The starting design is an antibody Fv modelled against an RHS repeat protein from Diaphorobacter aerolatus, possibly a single domain of it.

Target: MRRSYNQYGHLTGVTDPLGRSVRMQVSPLGQLLSTQGPDGSTSSQTYEEGSGLLQSTTDAAGRTIRYGYDRLGRLTQIILADGSAEHYHYPDIASAAAEPATRLNADKPVRITDARGGDKHIAYTAAGQVASYTDCSGQSTRYEYDRWGRSTAVVNALGERVRYQYSDRDQLQAVHYADGSSEHYEYDARGR

Starting design: VH: EVKLEESGGGLVQPGGSMKLSCVASRFPFSLIFMNWVRQSPEKGLEWVAQIMIAFFDYATHYAESVKGRFTISRDDSKSSVYLQMNNLRAEDTGIYYCTGSEGVNWGQGTLVTVSA VL: DIVMTQAAPSVPVTPGESVSISCRSSKSLLDDDGNNFLYWFLQRPGQSPQLLIYRASNRASGVPDRFSGSGSGTAFTLRISRVEAEDVGVYYCMQDEHFPFTFGAGTKLELK

The predicted pose of the binder on its target:
């Protein structure tokens, strides 16, 4: 695999071991503008003026995907080539004014609605790590962390809990499973 | 800037299966090689798989530790990359990230826990 | 597989000091066109890895100029001038010249 770059360090070409080449036109800011495949077919992209956010991409068959954003630049919508859409929902930071952690996580989606209308729900810790994930069937997984951000527990929808225990040197010492069994790890310079 | 959002992680039994998803925005997904990278306390960061683009017939590459058990795939019409994980083992436990070329952007990760 | 070795598992530092973090690869990462496919990442507590340096010496967008990368072939160095409290975390080197792509074990930067 051979890779080539322009004077700004942006990727402008890739050639595979079979000699098939893909070539890119890239803006000075690194935005991909167009791509030409080995057979001469092309794809192209558009970007919002001002924000520089990707507005659309069109493949060689003329199929276009469009991206929608809110006034804060957060992705709210992907419109697929068939016209179906996925939606991304975010915290209302005006109504959460008393909660600084909500403002720090303002660009993280709290609900994702797929093209068929199925919802996934996501909650976050103050540090921005996933605290819970609820799938389209309503099954929730919860995640717990210590003050250093290390994962300390995972709890499934049935309430089964796995716990992670760490040494003073940040090494995983034990995994404690819901059935009462555990795995213990010892470390040296050689890694166990 | 590029946004990557992983989902689908959770708790699974050894020998079980799980499918991870990652949706991308703000970049021309269909023209970027996509990777899965996992992180565990005992092994650190470990590259798992890559899928190339349509111009290269969606060619795939895998870490030896997952070869034959994991399948990376993509759906360019949905700006999504997937990781199907079969015959899961305890050593597959970790946070799974999707990344593009050169690791310029990483998602937030989705935790996979394989427990008895 | 290419082994990426970061000899120091941790480096204590006082804010304002400069520090260097080393990475060695078991094979050359230099291609015929003079590119070194070596990358540096910072992972702050509770966060995803963040690209700092790409292709050995180029700062990623938004990365302060106190971070610099150097080296070629099999030996690479990340230098952090005038360390700040926000620089605390784990630094990883990575190569993408040869499959499988491989990471170093990481070097934790700790404030004294």
């Amino acid at each position: 695999m051979r890779r080539s770059y322009n004077q700004y360090g942006h990727l402008t070409g890739v050639t595979d071991p079979l000699g098939r080449s893909v070539r890119m036109q890239v803006s000075p800011l690194g935005q991909l503008l167009s791509t030409q495949g080995p057979d001469g077919s092309t794809s192209s992209q558009t970007y919002e003026e001002g924000s520089g956010l990707l507005q659309s991409t069109t493949d060689a068959a003329g199929r276009t995907i469009r991206y929608g954003y809110d006034r804060l630049g957060r992705l709210t919508q992907i419109i697929l080539a068939d016209g179906s859409a996925e939606h991304y929902h975010y915290p209302d930071i005006a109504s959460a004014a008393a909660e600084p952690a909500t403002r720090l996580n303002a660009d993280k989606p709290v609900r994702i609605t797929d093209a068929r209308g199925g919802d996934k729900h996501i909650a976050y810790t103050a540090a921005g790590q996933v605290a819970s994930y609820t799938d389209c069937s309503g099954q929730s997984t919860r995640y717990e962390y210590d003050r250093w951000g290390r994962s300390t527990a995972v709890v499934n929808a049935l309430g089964e809990r796995v716990r992670y225990q760490y040494s003073d040197r940040d090494q995983l010492q034990a995994v404690h499973y819901a059935d009462g069994s555990s795995e213990h790890y010892e470390y040296d310079a050689r890694g166990r | 800037e590029v946004k990557l959002e992983e989902s689908g992680g959770g708790l699974v039994q050894p020998g079980g299966s799980m499918k991870l998803s990652c949706v991308a925005s703000r970049f021309p997904f269909s023209l970027i090689f996509m990777n899965w990278v996992r992180q565990s306390p005992e092994k650190g960061l470990e590259w798992v798989a890559q899928i190339m683009i349509a111009f290269f017939d969606y060619a795939t590459h895998y870490a030896e530790s997952v070869k034959g058990r994991f399948t990376i795939s993509r759906d360019d019409s949905k700006s999504s990359v997937y990781l199907q994980m079969n015959n899961l083992r305890a050593e597959d436990t970790g946070i799974y990230y999707c990344t593009g070329s050169e690791g310029v952007n990483w998602g937030q990760g989705t935790l996979v826990t394989v427990s008895a | 597989d290419i082994v990426m070795t970061q000899a120091a598992p941790s480096v204590p530092v006082t804010p304002g000091e400069s520090v260097s973090i080393s990475c060695r690869s078991s094979k050359s990462l230099l291609d015929d066109d003079g590119n070194n496919f070596l990358y540096w990442f910072l992972q702050r507590p509770g966060q995803s890895p963040q690209l700092l340096i790409y292709r050995a010496s180029n700062r990623a967008s938004g990365v302060p100029d106190r971070f610099s990368g150097s080296g070629s072939g099999t030996a690479f160095t990340l230098r952090i001038s005038r360390v700040e409290a926000e620089d605390v975390g784990v630094y990883y080197c990575m190569q993408d010249e040869h499959f499988p792509f491989t990471f170093g074990a990481g070097t934790k930067l700790e404030l004294k």

Residues are numbered sequentially along each chain, not by an antibody scheme. Heavy-chain CDR-H2 lies on the target's strands around Val22, CDR-H1 sits near Leu32 and Thr35, and the heavy-chain framework reaches further along the surface. The light chain meets target Arg3 and Tyr5. Every structure and outcome here is a computed prediction, and no binding was measured. Each round modifies the template, the best design so far.

## Round 1: Three phenylalanines

Heavy-chain Phe27 grazes target Leu54 and Tyr67, heavy-chain Phe56 rests on Val14, Asp16, Arg20 and Val22, and light-chain Phe37 lies against Arg3 and Tyr5. Does changing phenylalanine 27 to lysine and phenylalanines 56 and 37 to tyrosine improve or worsen predicted binding?

Result: It worsens it greatly, and the template stays. No reliable pose emerges, so contacts cannot identify the cause.

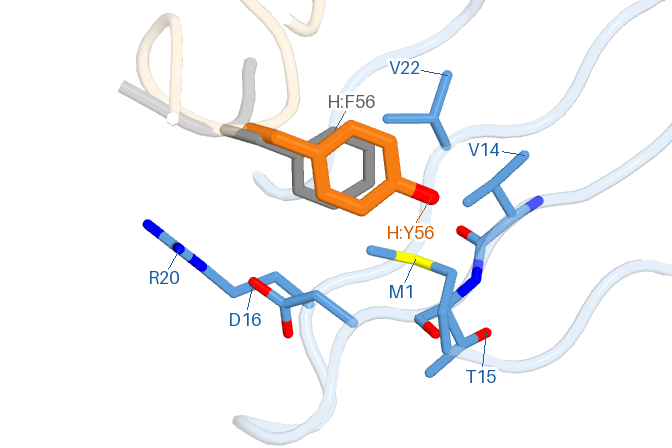
Heavy-chain phenylalanine 56 to tyrosine, laid onto the template's pose near Val14, Asp16, Arg20 and Val22, with the old side chain gray, the new orange and the target blue. Dashes in these pictures mark polar contacts in a single prediction; some don't hold up in repeat predictions, and the text doesn't count them.

## Round 2: Positions 55, 101 and 58

Heavy-chain Phe55 covers target Val22, Thr35, Gly37 and Pro38, while heavy-chain Ser101 and light-chain Asn58 make no lasting contact. Claim: phenylalanine 55 to tryptophan, serine 101 to glutamine and asparagine 58 to phenylalanine give a better predicted binder. Agree or disagree?

Result: Agree, and all three enter the template. Trp55 keeps the old contacts, adds target Gln36 and hydrogen-bonds to Ser41. Gln101 brushes target Leu11 and Phe58 brushes Gly9, while heavy-chain Thr113 leaves Val162. The broader ring with its NH donor plausibly suits this partly polar patch, though no substitution is isolated.

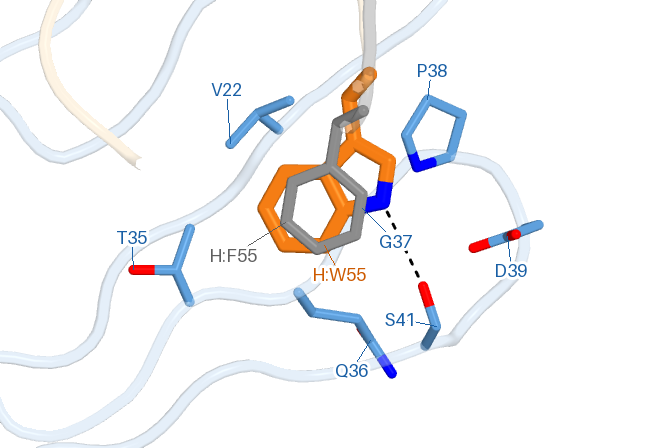
Heavy-chain phenylalanine 55 to tryptophan, with target Val22, Thr35, Gln36, Pro38 and Ser41.

## Round 3: CDR-H1 and CDR-L1

Heavy-chain Pro28 sits against target Leu32 and Gln45, while heavy-chain Phe27 and light-chain Phe37 keep their earlier partners. True or false: phenylalanine 27 to leucine, proline 28 to valine and phenylalanine 37 to tryptophan favor predicted binding.

Result: False; they strongly disfavor it and are dropped. Again the pose is too uncertain to read. Losing proline's rigidity could matter, but this round also shares positions 27 and 37 with round 1.

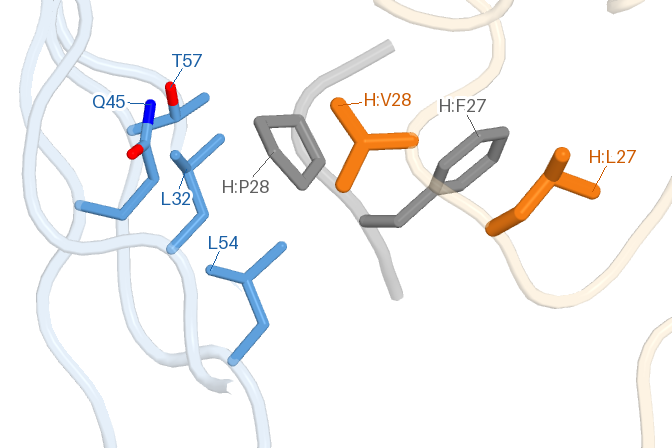
Heavy-chain proline 28 to valine and phenylalanine 27 to leucine, with target Leu32, Gln45, Leu54 and Thr57.

## Round 4: A ring at position 31

Heavy-chain Leu31 contacts target Thr35 and Ser43. Would leucine 31 to phenylalanine help or hurt the modelled interaction?

Result: Hurt, so leucine stays. Phe31 reaches the same residues, and heavy-chain Leu111 gains target Tyr143. The contacts do not explain the decline, though a rigid ring may be too bulky here.

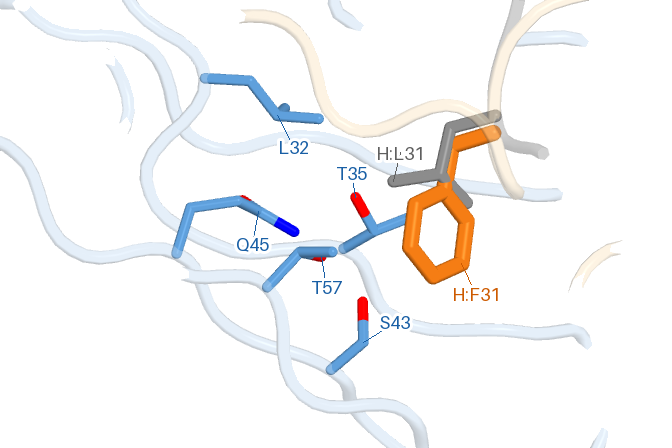
Heavy-chain leucine 31 to phenylalanine, with target Leu32, Thr35 and Ser43.

## Round 5: Two CDR-H2 positions

Heavy-chain Met52 leans on target Met1, and heavy-chain Trp55 spans the patch from Val22 to Ser41. Do methionine 52 to isoleucine and tryptophan 55 to glutamine improve or worsen predicted binding?

Result: They worsen it sharply and are discarded. Gln55 retains only target Val22 and Pro38, losing the Ser41 hydrogen bond. Ile52 scarcely reaches Met1, which heavy-chain Phe56 now contacts, and heavy-chain Leu31 loses Ser43. The missing aromatic surface is the likeliest cause, although isoleucine may contribute.

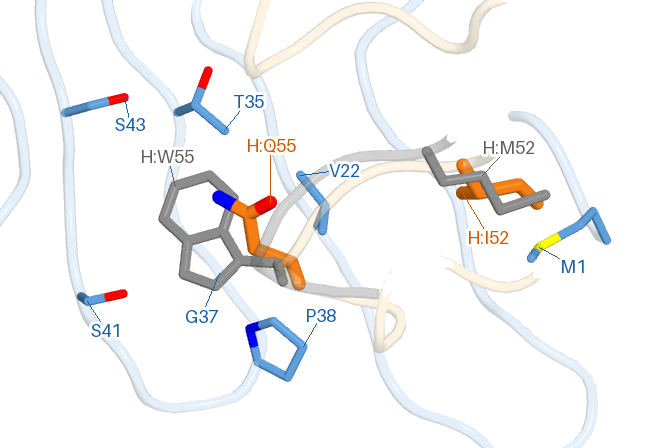
Heavy-chain tryptophan 55 to glutamine and methionine 52 to isoleucine, with target Met1, Val22, Pro38 and Ser41.

## Round 6: Positions 26 and 60

Heavy-chain Arg26 skims target Leu54, Tyr69, Gly73, Arg74 and Leu75, and light-chain Ala60 has no stable contact. Claim: arginine 26 to proline with alanine 60 to histidine gives a better predicted binder. Agree or disagree?

Result: Agree, and both are carried forward. Pro26 settles against target Tyr67, Tyr69 and Leu75, while His60 stays clear. Proline's compact nonpolar ring probably suits the tyrosines and may stiffen the loop, but histidine's share is unknown.

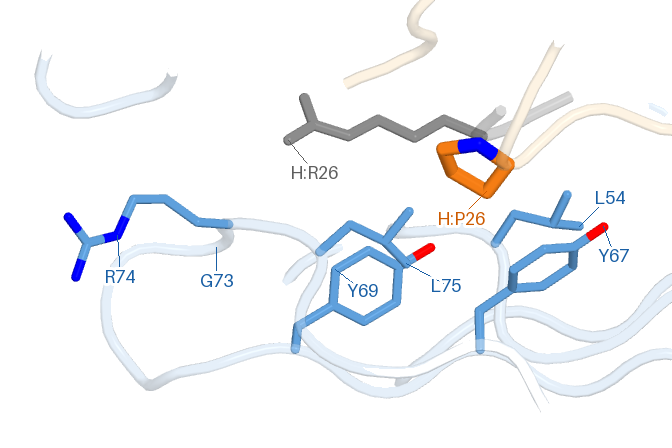
Heavy-chain arginine 26 to proline, with target Tyr67, Tyr69, Arg74 and Leu75.

## Round 7: Branching at position 31

Heavy-chain Leu31 still meets target Thr35 and Ser43. True or false: leucine 31 to valine favors predicted binding.

Result: True, and valine joins the template. Val31 keeps only Thr35, but heavy-chain Trp55 gains target Ala60 and heavy-chain Ser77 gains Arg63. A shorter side chain may let neighboring parts of the antibody sit closer, which also fits round 4.

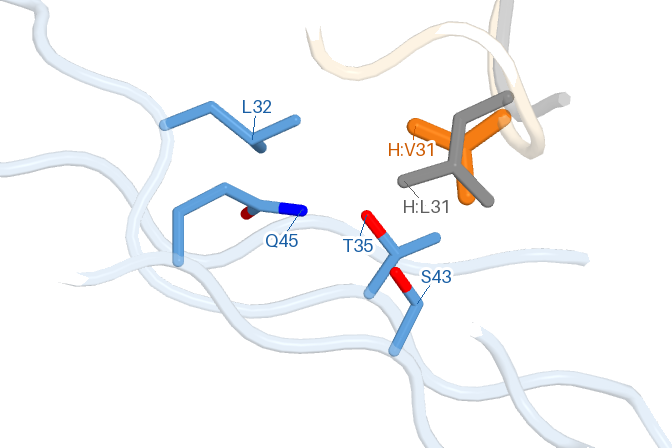
Heavy-chain leucine 31 to valine, with target Leu32, Thr35 and Ser43.

## Round 8: Two aspartates

Heavy-chain Asp57 forms a salt bridge with target Arg20, and light-chain Asp33 grazes Arg2 and Arg3. Would aspartate 57 to glutamate with aspartate 33 to threonine help or hurt the modelled interaction?

Result: Neither, really, so the template stands. Glu57 preserves the bridge, Thr33 brushes Arg3, and heavy-chain Leu11 picks up target Tyr177. Arg20 seems to accept either acid.

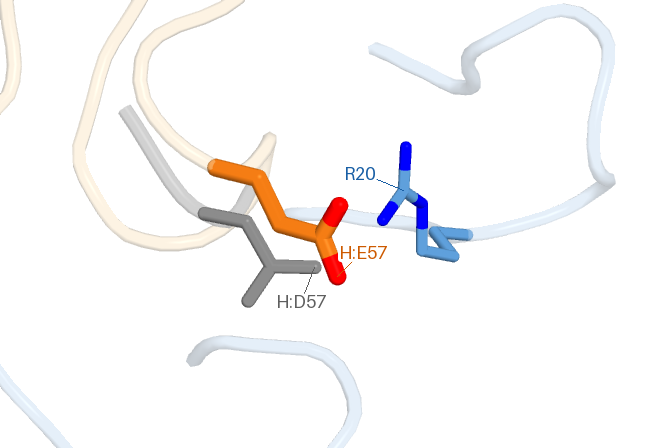
Heavy-chain aspartate 57 to glutamate, with target Arg20.

## Round 9: Positions 52 and 97

Heavy-chain Met52 contacts target Met1, and light-chain Glu97 forms a salt bridge with Arg3. Do methionine 52 to glutamate and glutamate 97 to phenylalanine improve or worsen predicted binding?

Result: Neither; the pair looks neutral and is not kept. Both new residues only graze those partners, while light-chain Phe58 settles onto target Gly9. The lost bridge may be dispensable because light-chain Asp96 also pairs with Arg3.

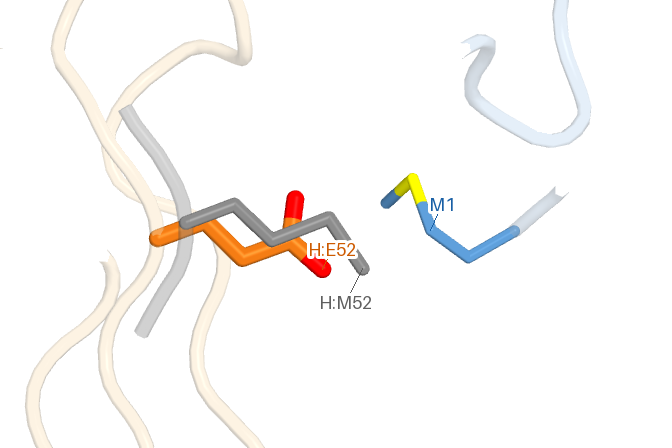
Heavy-chain methionine 52 to glutamate, with target Met1.

## Round 10: Positions 27, 31 and 52

In the heavy chain, Phe27 makes a backbone hydrogen bond to target Tyr67, Val31 touches Thr35 and Met52 touches Met1. Claim: phenylalanine 27 to threonine, valine 31 to leucine and methionine 52 to lysine give a better predicted binder. Agree or disagree?

Result: Disagree; it is predicted to bind worse and is set aside. Thr27 loses the hydrogen bond and merely brushes Leu54, while Leu31 and Lys52 keep their partners. Minor contacts appear elsewhere, but heavy-chain Lys3 and Ser77 lose target Asp107 and Arg63. Undoing round 7 probably contributes, and removing Phe27 may too.

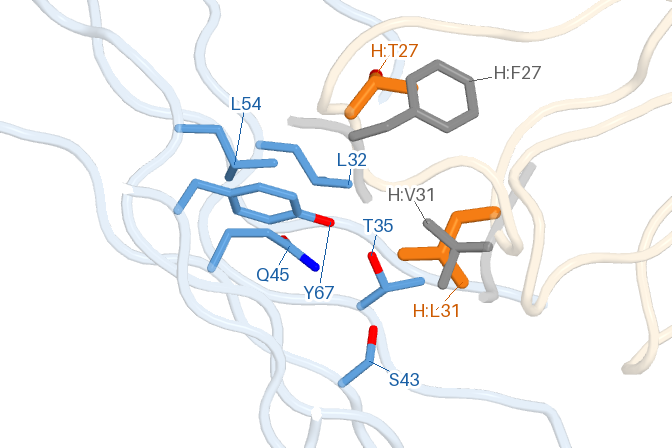
Heavy-chain valine 31 to leucine and phenylalanine 27 to threonine, with target Thr35, Leu54 and Tyr67.

## Round 11: CDR-H3

Heavy-chain Glu102 lightly touches target Tyr5. True or false: glutamate 102 to glutamine favors predicted binding.

Result: False; it is about unchanged, as is the template. Gln102 is equally peripheral, though light-chain Arg55 and Phe58 move against target Gly9. The charge appears to matter little.

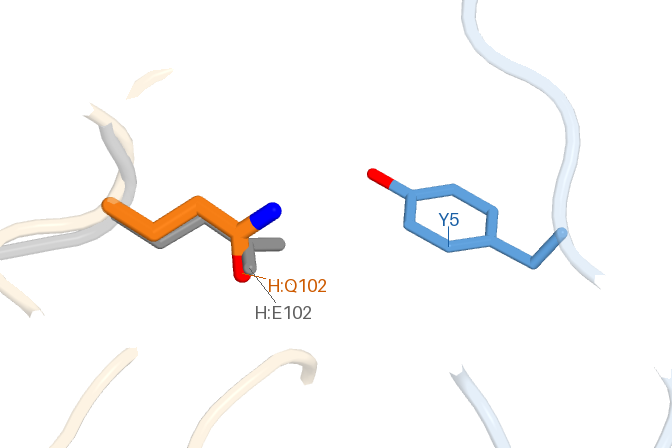
Heavy-chain glutamate 102 to glutamine, with target Tyr5.

## Round 12: Positions 54 and 102

Heavy-chain Ala54 has no persistent contact, and heavy-chain Glu102 grazes target Tyr5. Would alanine 54 to lysine with glutamate 102 to glutamine help or hurt the modelled interaction?

Result: Neither, and the pair is not adopted. Lys54 finds no partner, Gln102 still grazes Tyr5, and heavy-chain Ser77 loses target Arg63. Position 54 probably lies outside the working interface.

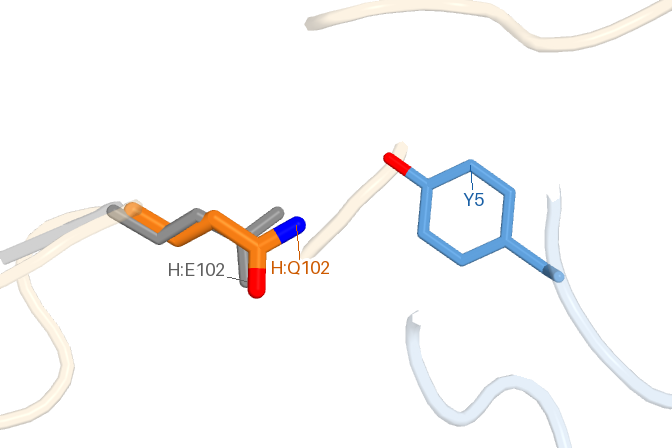
Heavy-chain glutamate 102 to glutamine, shown beside target Tyr5.

## Round 13: CDR-H2 and CDR-L1

Heavy-chain Met52 rests on target Met1, while heavy-chain Ala54 and light-chain Leu29 lack regular contacts. Do methionine 52 to glutamate, alanine 54 to lysine and leucine 29 to isoleucine improve or worsen predicted binding?

Result: Neither, so the template stays. Lys54 and Ile29 remain unengaged. Glu52 loosens its hold on Met1, but heavy-chain Phe56 gains that contact and may compensate.

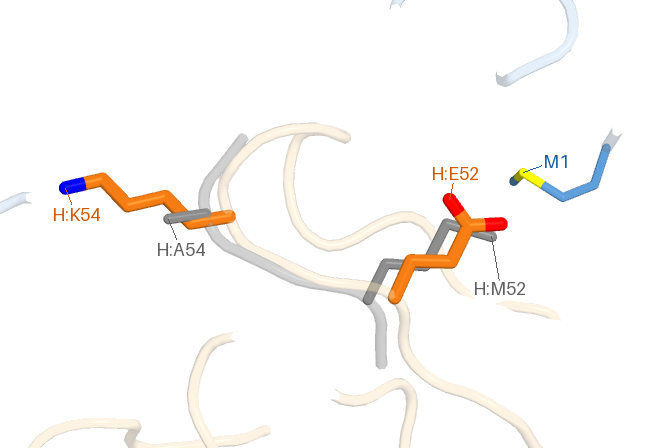
Heavy-chain methionine 52 to glutamate and alanine 54 to lysine, with target Met1.

## Round 14: Positions 26, 31 and 56

Heavy-chain Pro26 lies against target Leu54, Tyr67 and Tyr69, heavy-chain Val31 meets Thr35, and light-chain Ala56 has no settled contact. Claim: proline 26 to arginine, valine 31 to phenylalanine and alanine 56 to valine give a better predicted binder. Agree or disagree?

Result: Disagree; it is predicted to bind far worse and is dropped. Arg26 trades its partners for target Leu53 and a hydrogen bond to the Gly73 backbone. Phe31 adds Leu32 and Ser43, and Val56 stays unengaged. Heavy-chain Trp55 loses target Thr42 and Ala60, and heavy-chain Ser77 loses Arg63. Bulk at 26 and 31 may push the antibody out of position, consistent with earlier rounds.

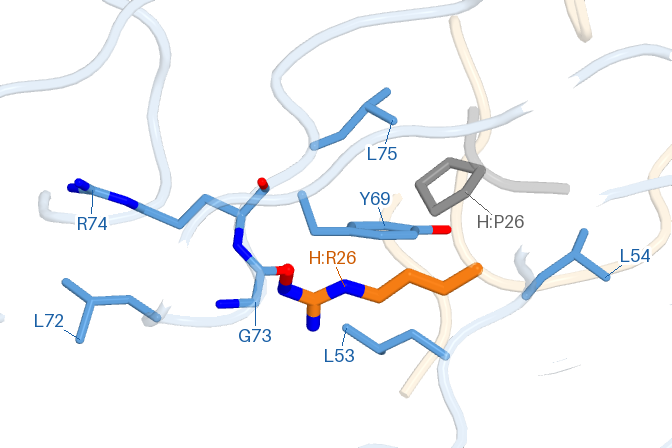
Heavy-chain proline 26 to arginine, with target Leu53, Leu54, Tyr69 and Gly73.

## What the target favors

The best design comes from round 7, carrying heavy-chain Pro26, Val31, Trp55 and Gln101 with light-chain Phe58 and His60. It is predicted to be far better than the start, with moderate confidence in its interface.

Final design: VH: EVKLEESGGGLVQPGGSMKLSCVASPFPFSVIFMNWVRQSPEKGLEWVAQIMIAWFDYATHYAESVKGRFTISRDDSKSSVYLQMNNLRAEDTGIYYCTGQEGVNWGQGTLVTVSA VL: DIVMTQAAPSVPVTPGESVSISCRSSKSLLDDDGNNFLYWFLQRPGQSPQLLIYRASFRHSGVPDRFSGSGSGTAFTLRISRVEAEDVGVYYCMQDEHFPFTFGAGTKLELK

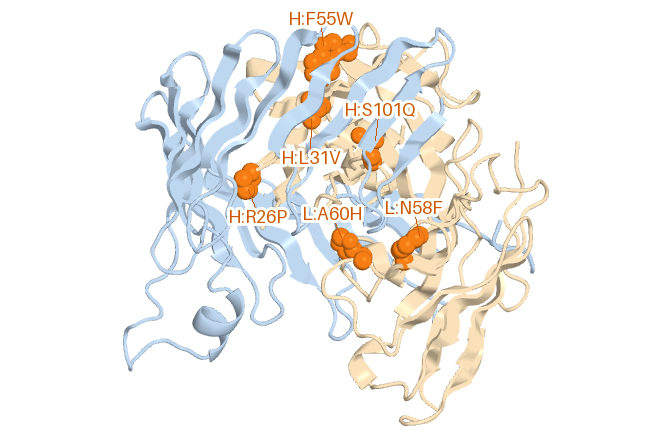
The final complex, with the target pale blue, the binder pale orange and side chains that differ from the start as orange spheres.

In the heavy chain, the predictions favor a broad aromatic with a hydrogen-bond donor at 55, over target Val22, Pro38 and Ser41. They favor proline at 26 against Tyr67 and Tyr69, and a small branched residue at 31 beside Thr35. Only the preference at 31 rests on single substitutions. Either acid at 57 pairs with Arg20, while 54 and 102 look tolerant. In the light chain, Asp96 holds target Arg3, and Asn35, Phe37 and Arg55 surround Tyr5.

The predictions argue against bulk at heavy-chain 31 and against losing the ring at 55. They also suggest keeping heavy-chain Phe27, Pro28 and Phe56 and light-chain Phe37, since every variant replacing them fares worse, though always alongside other substitutions.